The binder covers a mostly helical surface of the tail assembly chaperone from an unclassified Amycolatopsis, where nonpolar side chains lie alongside several acidic ones. All structures and binding effects here come from a model, not from experiment.

Target sequence: MAVKTFKVAARRAGSSKKKADVPFKLTGDSTIYHINGETSGDALAVLSAEFAQAEDAKDNVKLTSAFLEMLQAMFTEDTYRALTAKIRTGKLAIDELTPVIEWAVEELSGRPTTSQSA

Starting binder, a 92-residue minibinder: NNNSSSGGGGLLSDDMLIPMLLIVIVLLAAAGDPAFDRAIRRLRRRILELMESDDEDDERALRRIARAARRDRREAARRAFRFYRRWRRRRQ

Co-folded model of the target and the binder:
Amino acid sequence: MAVKTFKVAARRAGSSKKKADVPFKLTGDSTIYHINGETSGDALAVLSAEFAQAEDAKDNVKLTSAFLEMLQAMFTEDTYRALTAKIRTGKLAIDELTPVIEWAVEELSGRPTTSQSA
Amino acid sequence: NNNSSSGGGGLLSDDMLIPMLLIVIVLLAAAGDPAFDRAIRRLRRRILELMESDDEDDERALRRIARAARRDRREAARRAFRFYRRWRRRRQ
Repeated sequence: MAVKTFKVAARRAGSSKKKADVPFKLTGDSTIYHINGETSGDALAVLSAEFAQAEDAKDNVKLTSAFLEMLQAMFTEDTYRALTAKIRTGKLAIDELTPVIEWAVEELSGRPTTSQSA
Repeated sequence: NNNSSSGGGGLLSDDMLIPMLLIVIVLLAAAGDPAFDRAIRRLRRRILELMESDDEDDERALRRIARAARRDRREAARRAFRFYRRWRRRRQ
């Protein structure tokens, strides 16, 4: 039996139309952080399903892991490392990220993909 | 059970969990896959439980948010966060 091959879209079909990372700052912090403009809604939906499963199982370790994976998808690699380092060392409370996460979800959710036929 | 400084300092407190679950509902509903429908219903119930709400208006608002997410994910997220912030103000 022949193996079926499917064509997938190239990620950077048009360089000038690539979704840009979006900068933000925290009060009292001179660092410029970025949300990852390339994160797809499908990737966030998959991670959301893992978060939901962890909550349903009441598994705090998996819930924390799924939460961190969502952060890693929403932020650029450098931003994710910087924010989690601050959380790990007590310089940032996770609750302080809530408005940032809300804003980031709105920004990533409002960005259409390149194809809009539906 | 009152408010403010009673927190245990857990990683995902109820104040963080509720908005995270709202985000999850919006993203799963926007995916449009019927396989998520049961999870979405359980998450809506969980949010109402965490809010300690039996209000039909809250239940209806959550259903509207999930339905809106299938058409416009960003607008649904905005409605979800407004719903959450309104609830927090009622607790004060």

Binder helix 1 lies across target F51, F67, M70, I101 and V105. Helix 2 faces the stretch from A49 to K58, and helix 4 the stretch from E102 to G110. Every mutation is in the binder, and each variant is compared with the working design, the best one so far.

## Variant 1: positions 23 and 24

The predicted effect on binding of I to D at position 23 with V to A at position 24 is strongly unfavorable. Binder I23 rests against target V105, and V24 against S48 and F51, but the variant cannot be placed reliably. Burying a charge and shrinking a nonpolar contact could each be costly. Neither mutation is kept.

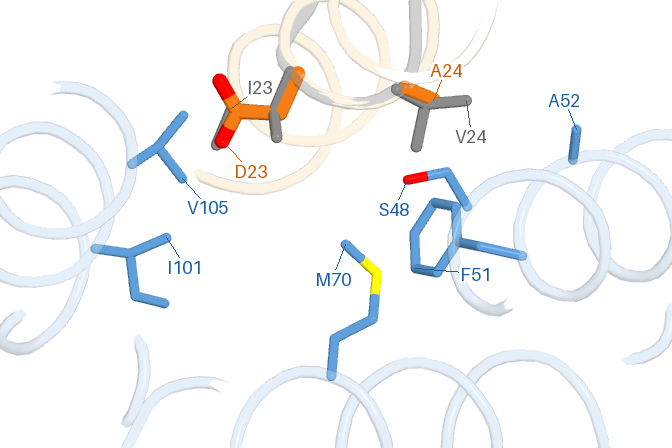
I to D at position 23 and V to A at position 24 on the earlier pose, near target S48, F51 and V105, with old side chains gray, new ones orange and target residues blue. In every panel, a dashed line is a polar contact in that particular model; only those that persist from model to model count as bonds in the text.

## Variant 2: positions 24 and 78

Following V to G at position 24 and R to E at position 78, the modelled complex is much less stable, and its arrangement is uncertain. Glycine removes the side chain that meets target S48 and F51 and tends to loosen helices. Glutamate puts a negative charge where arginine touches target E106, inviting repulsion. Both are discarded.

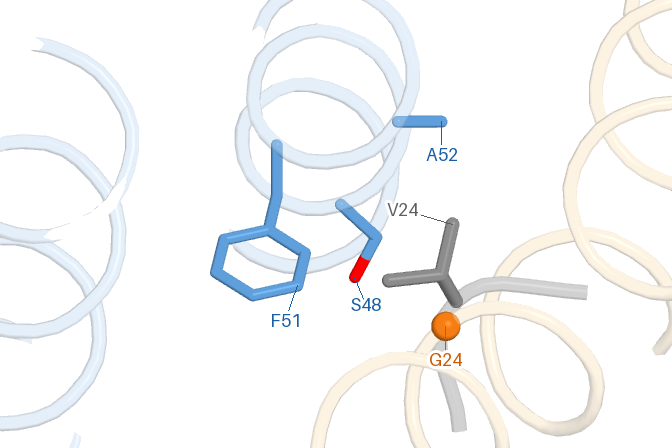
V to G at position 24, beside target S48, F51 and A52.

## Variant 3: positions 17 and 73

Carrying L to D at position 17 and R to H at position 73, the binder is predicted to be far weaker than the working design. The original residues touch target F51 and E55, and S109, respectively; the variant has no dependable placement. Aspartate plausibly suits neither an aromatic ring nor another acid. The working design stands.

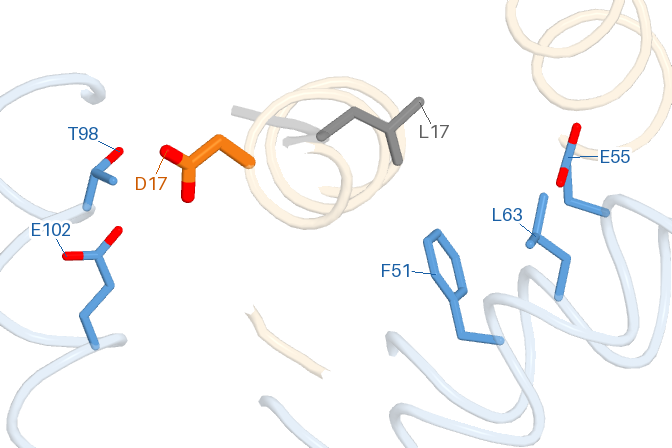
L to D at position 17, with target F51, E55 and L63.

## Variant 4: positions 39 and 73

Predicted affinity for A to D at position 39 with R to G at position 73 is greatly improved. Position 39 has no lasting target contact either way. Glycine only grazes target S109, where arginine made fuller contact, and binder A77 now reaches target E106. Losing a bulky side chain may let helix 4 settle, though neither mutation is tested alone. This becomes the working design.

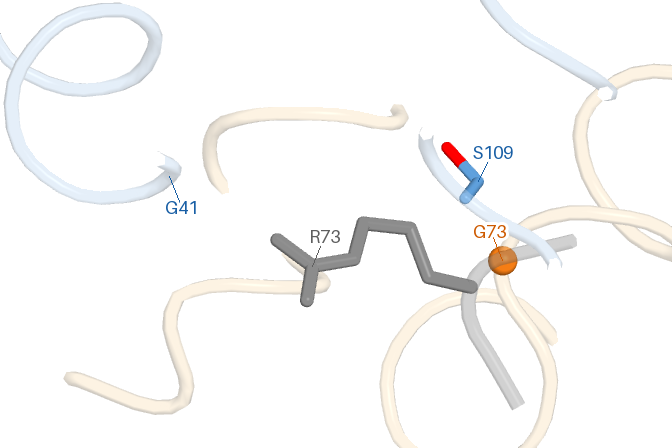
R to G at position 73, near target G41 and S109.

## Variant 5: positions 27 and 73

L to S at position 27 with G to K at position 73 has a strongly unfavorable computed effect on binding. Binder L27 sits against target L44, and G73 skims S109; afterwards, the model cannot settle on a pose. Serine gives up nonpolar surface and lysine restores bulk, so either may be responsible. The pair is dropped.

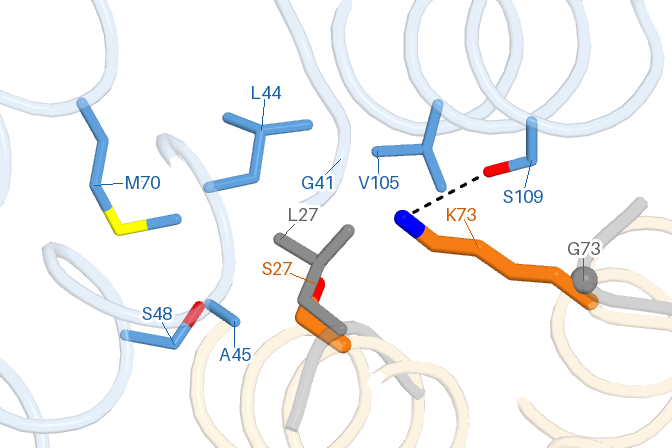
L to S at position 27 and G to K at position 73, with target L44, V105 and S109.

## Variant 6: positions 23 and 71

After I to Y at position 23 and R to T at position 71, the predicted complex is far less stable. Tyrosine keeps isoleucine's contact with target V105 and adds I101 and E102, while position 71 stays off the interface. Extra contact need not mean better fit: the ring may crowd the site. Neither change is retained.

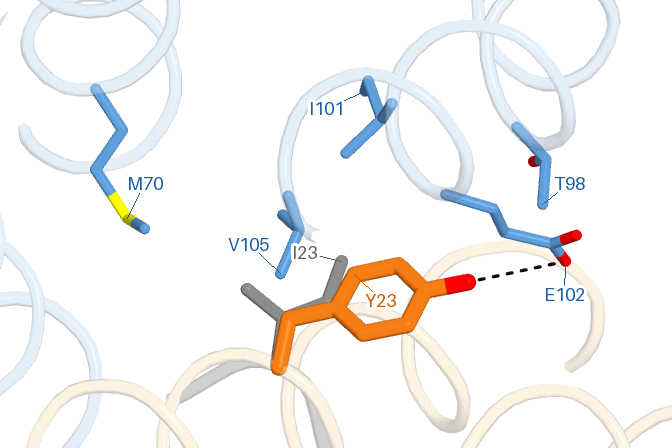
I to Y at position 23, among target I101, E102 and V105.

## Variant 7: positions 46 and 81

With R to N at position 46 and F to Y at position 81, the binder is expected to be much weaker. Asparagine replaces a salt bridge to target E55 with a hydrogen bond, though it removes a like charge near K58. Tyrosine keeps target E102 and adds P99. Binder R74 gains a salt bridge to E106, but R85 loses its bridge to E102. The lost charge pairs may outweigh the gains, and the variant is set aside.

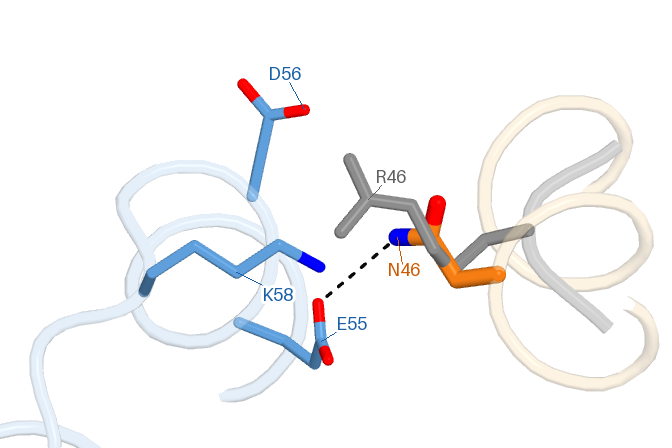
R to N at position 46, near target E55, D56 and K58.

## Variant 8: positions 23 and 50

Modelled affinity for I to L at position 23 with L to I at position 50 is severely compromised. Leucine 23 trades target V105 for I101 and E102, and position 50 begins to brush E55. Binder R78 and R85 lose their contacts with target E106 and E102. Since these are swaps between isomers, side-chain shape seems to matter. Both are rejected.

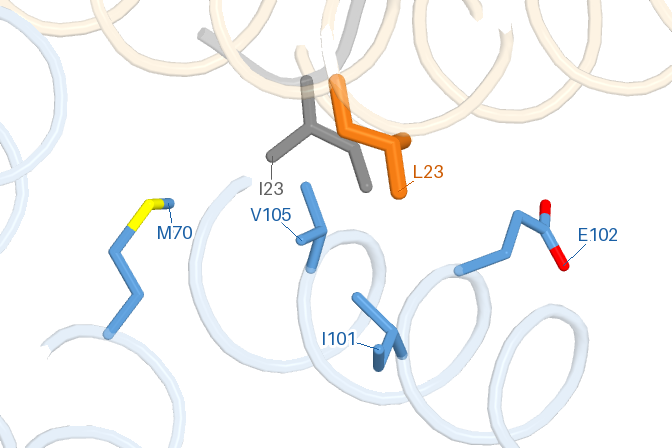
I to L at position 23, with target I101, E102 and V105.

## Variant 9: positions 19 and 33

The predicted effect of P to L at position 19 with D to E at position 33 is favorable. Leucine touches target T98 as proline did, and loop position 33 still has no persistent contact. Binder F81 gains target E106, while M20 loses I101. These contacts explain little, but replacing proline may steady helix 1 by restoring a backbone hydrogen bond. Both mutations join the working design.

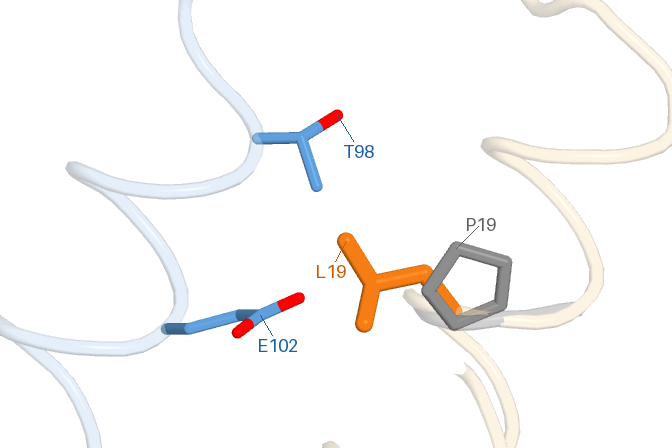
P to L at position 19, beside target T98 and E102.

## Variant 10: positions 24, 36 and 74

Following V to L at position 24, F to M at position 36 and R to Y at position 74, the computed complex is much less stable, with no trustworthy pose. Leucine may be too long for valine's place against target S48 and F51. Also replaced are a ring grazing target A49 and an arginine hydrogen-bonded to the backbone of target E106. None is carried forward.

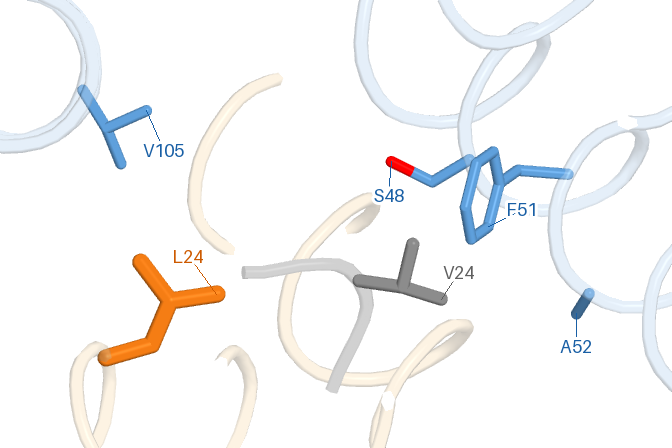
V to L at position 24 on the earlier pose, with target S48, F51 and A52.

## Variant 11: positions 16 and 84

Carrying M to Q at position 16 and Y to L at position 84, the binder is modelled as far weaker. Methionine spans target I94, T98 and I101; glutamine keeps only I94, perhaps because its amide suits this largely nonpolar patch poorly. Position 84 loses light contact with target T98 and E102. The binder shifts, and its L12 leaves target L63. The working design stays.

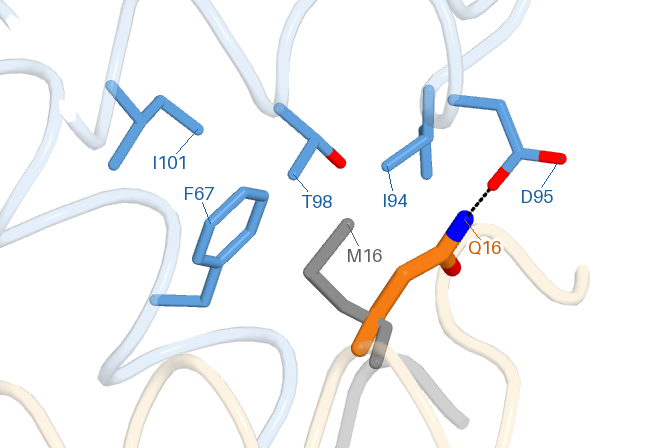
M to Q at position 16, near target I94, T98 and I101.

## Variant 12: positions 42 and 77

Predicted affinity for R to P at position 42 with A to S at position 77 is compromised. Serine keeps alanine's contact with target E106 and adds a hydrogen bond to S109. However, position 42 loses its faint contact with target D56, and binder F81 leaves E106. Proline may disturb helix 2, masking any benefit from serine. Neither is adopted.

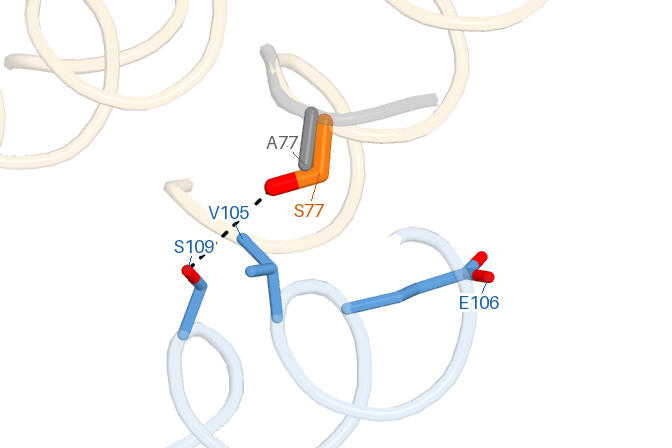
A to S at position 77, with target V105, E106 and S109.

## Variant 13: positions 43, 46 and 77

Together, L to Q at position 43, R to K at position 46 and A to L at position 77 have a strongly unfavorable predicted effect. These positions lose their hold on target A52, E55 and E106, respectively, so keeping a positive charge at 46 does not preserve its salt bridge here. The binder moves, and its R78 also loses E106. Leucine may be too bulky at 77, but the causes cannot be separated. All are dropped.

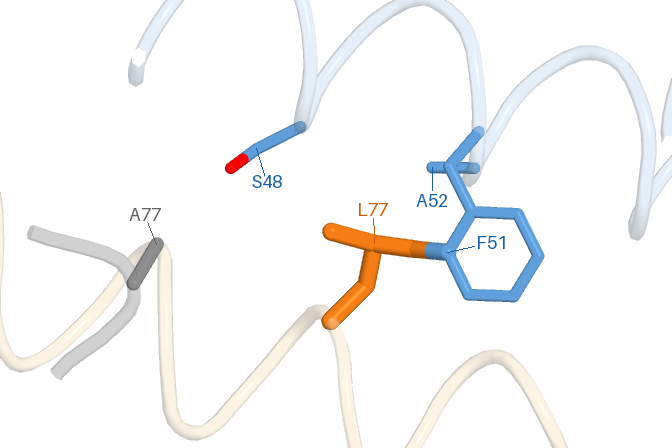
A to L at position 77, with the old binder laid onto the new pose, and target S48, F51 and A52.

## Variant 14: positions 23 and 26

After I to Y at position 23 and V to S at position 26, the modelled complex is far less stable. Tyrosine now reaches target M70 and M74 as well as V105, while serine loses valine's slight contact with S109. Binder R78 and R85 let go of target E106 and E102, suggesting that the ring fits at the expense of helix 4. The working design is unchanged.

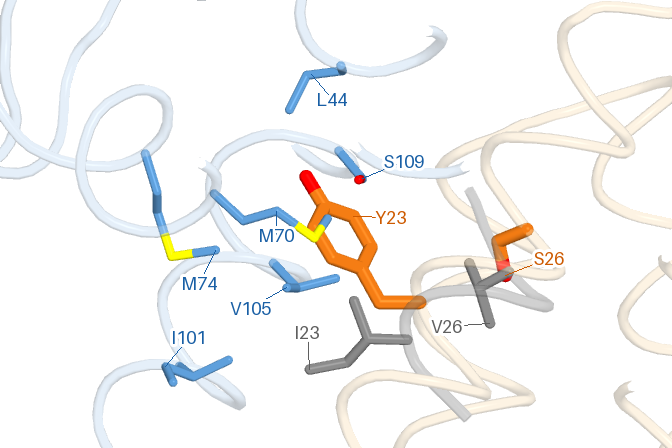
I to Y at position 23 and V to S at position 26, with target M70, M74, V105 and S109.

## Variant 15: positions 23, 27 and 36

With I to V at position 23, L to F at position 27 and F to Y at position 36, the binder is predicted to be stronger. Valine retains target V105. Phenylalanine keeps L44 and trades S48 for M70 and V105, and tyrosine meets A49 more fully. Binder L19 and M20 gain target I101, and R42 forms a salt bridge with E55. The smaller valine may leave room for the ring one helical turn away, though the credit belongs to the set. All enter the working design.

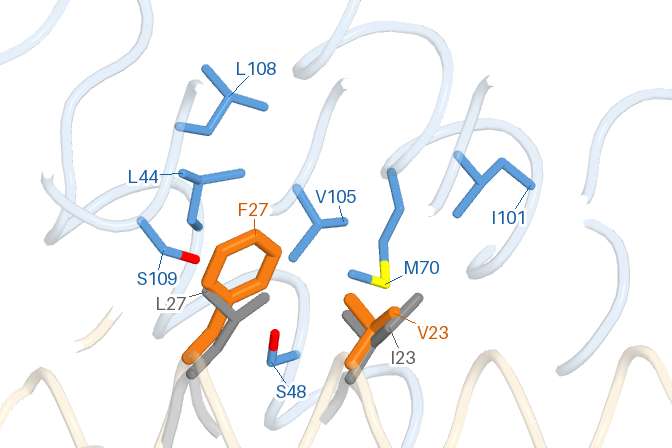
L to F at position 27 and I to V at position 23, among target L44, M70 and V105.

## Variant 16: positions 15, 24 and 88

Computed affinity for D to P at position 15, V to A at position 24 and R to L at position 88 is severely compromised, and the binding geometry is unresolved. Binder D15 has no regular target contact and R88 only skims T98, whereas V24 sits against S48, F51 and M70. Alanine probably leaves a gap there, although proline could also affect helix 1. None is kept.

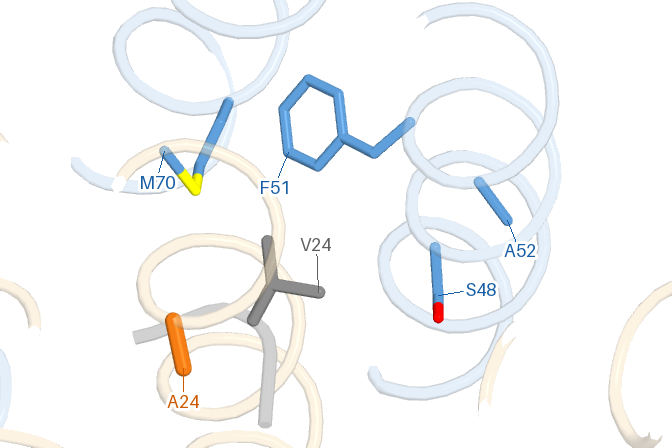
V to A at position 24, beside target S48, F51 and M70.

## Variant 17: positions 20 and 84

The modelled effect of M to R at position 20 with Y to H at position 84 is strongly unfavorable, and no pose is convincing. Binder M20 nestles among target F51, F67, M70 and I101, whereas Y84 only brushes T98 and E102. Bringing a charge into that nonpolar pocket is the likelier cause. Both mutations are discarded.

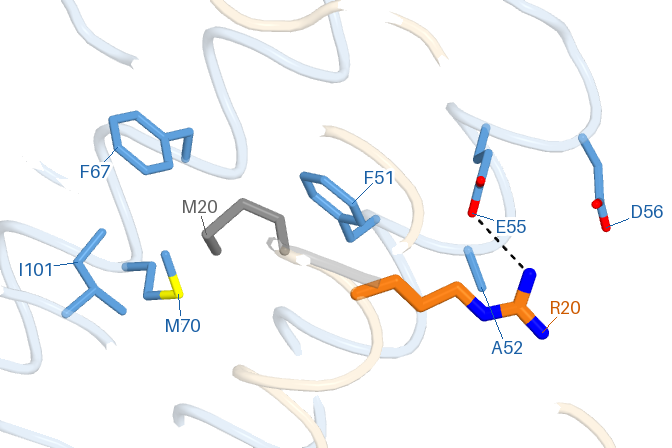
M to R at position 20, with target F51, F67, M70 and I101.

## What this target wants

Variant 15 is the best design overall, combining its mutations with those of variants 4 and 9. It is predicted to bind far better than the starting binder, and its interface is modelled with confidence.

Final binder: NNNSSSGGGGLLSDDMLILMLLVVIVFLAAAGEPAYDRDIRRLRRRILELMESDDEDDERALRRIARAARRDGREAARRAFRFYRRWRRRRQ

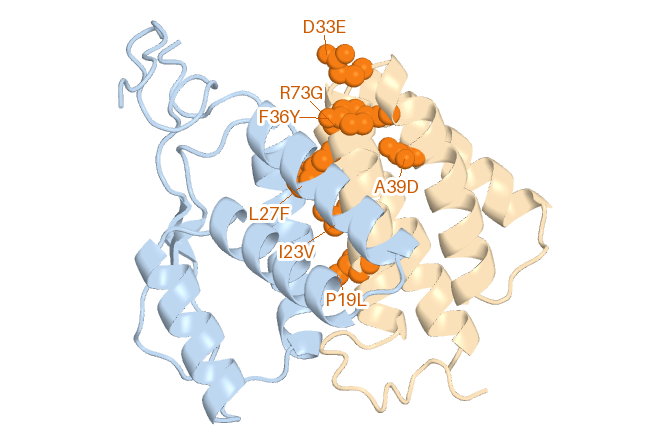
The whole final complex, with the target pale blue, the binder pale orange and side chains that differ from the start as orange spheres.

Mutations always come in groups here, so preferences at single positions are inferences. The predictions favor a nonpolar face on binder helix 1 and the loop before it. L11, L12, M16, L17, L19 and M20 cover the target patch around F51, F67, I94 and I101. Position 23 does best with valine or isoleucine against target V105, position 24 with valine against F51, and position 27 with a large nonpolar group such as phenylalanine against L44 and M70. Binder L28, Y36 and L43 extend this cover over target A49 and A52.

Around that core, the predictions favor arginines facing acids: binder R42 and R46 toward target E55, with R42 also reaching D56, R78 toward E106, and R85 toward E102. Binder F81 lies over target E102, V105 and E106, and glycine at 73 and alanine at 77 appear to suit the close approach of helix 4.

The predictions argue against charged or polar residues in the nonpolar face, tyrosine or leucine at 23, resizing V24, prolines within helices, and new contacts gained at the cost of the surrounding salt bridges.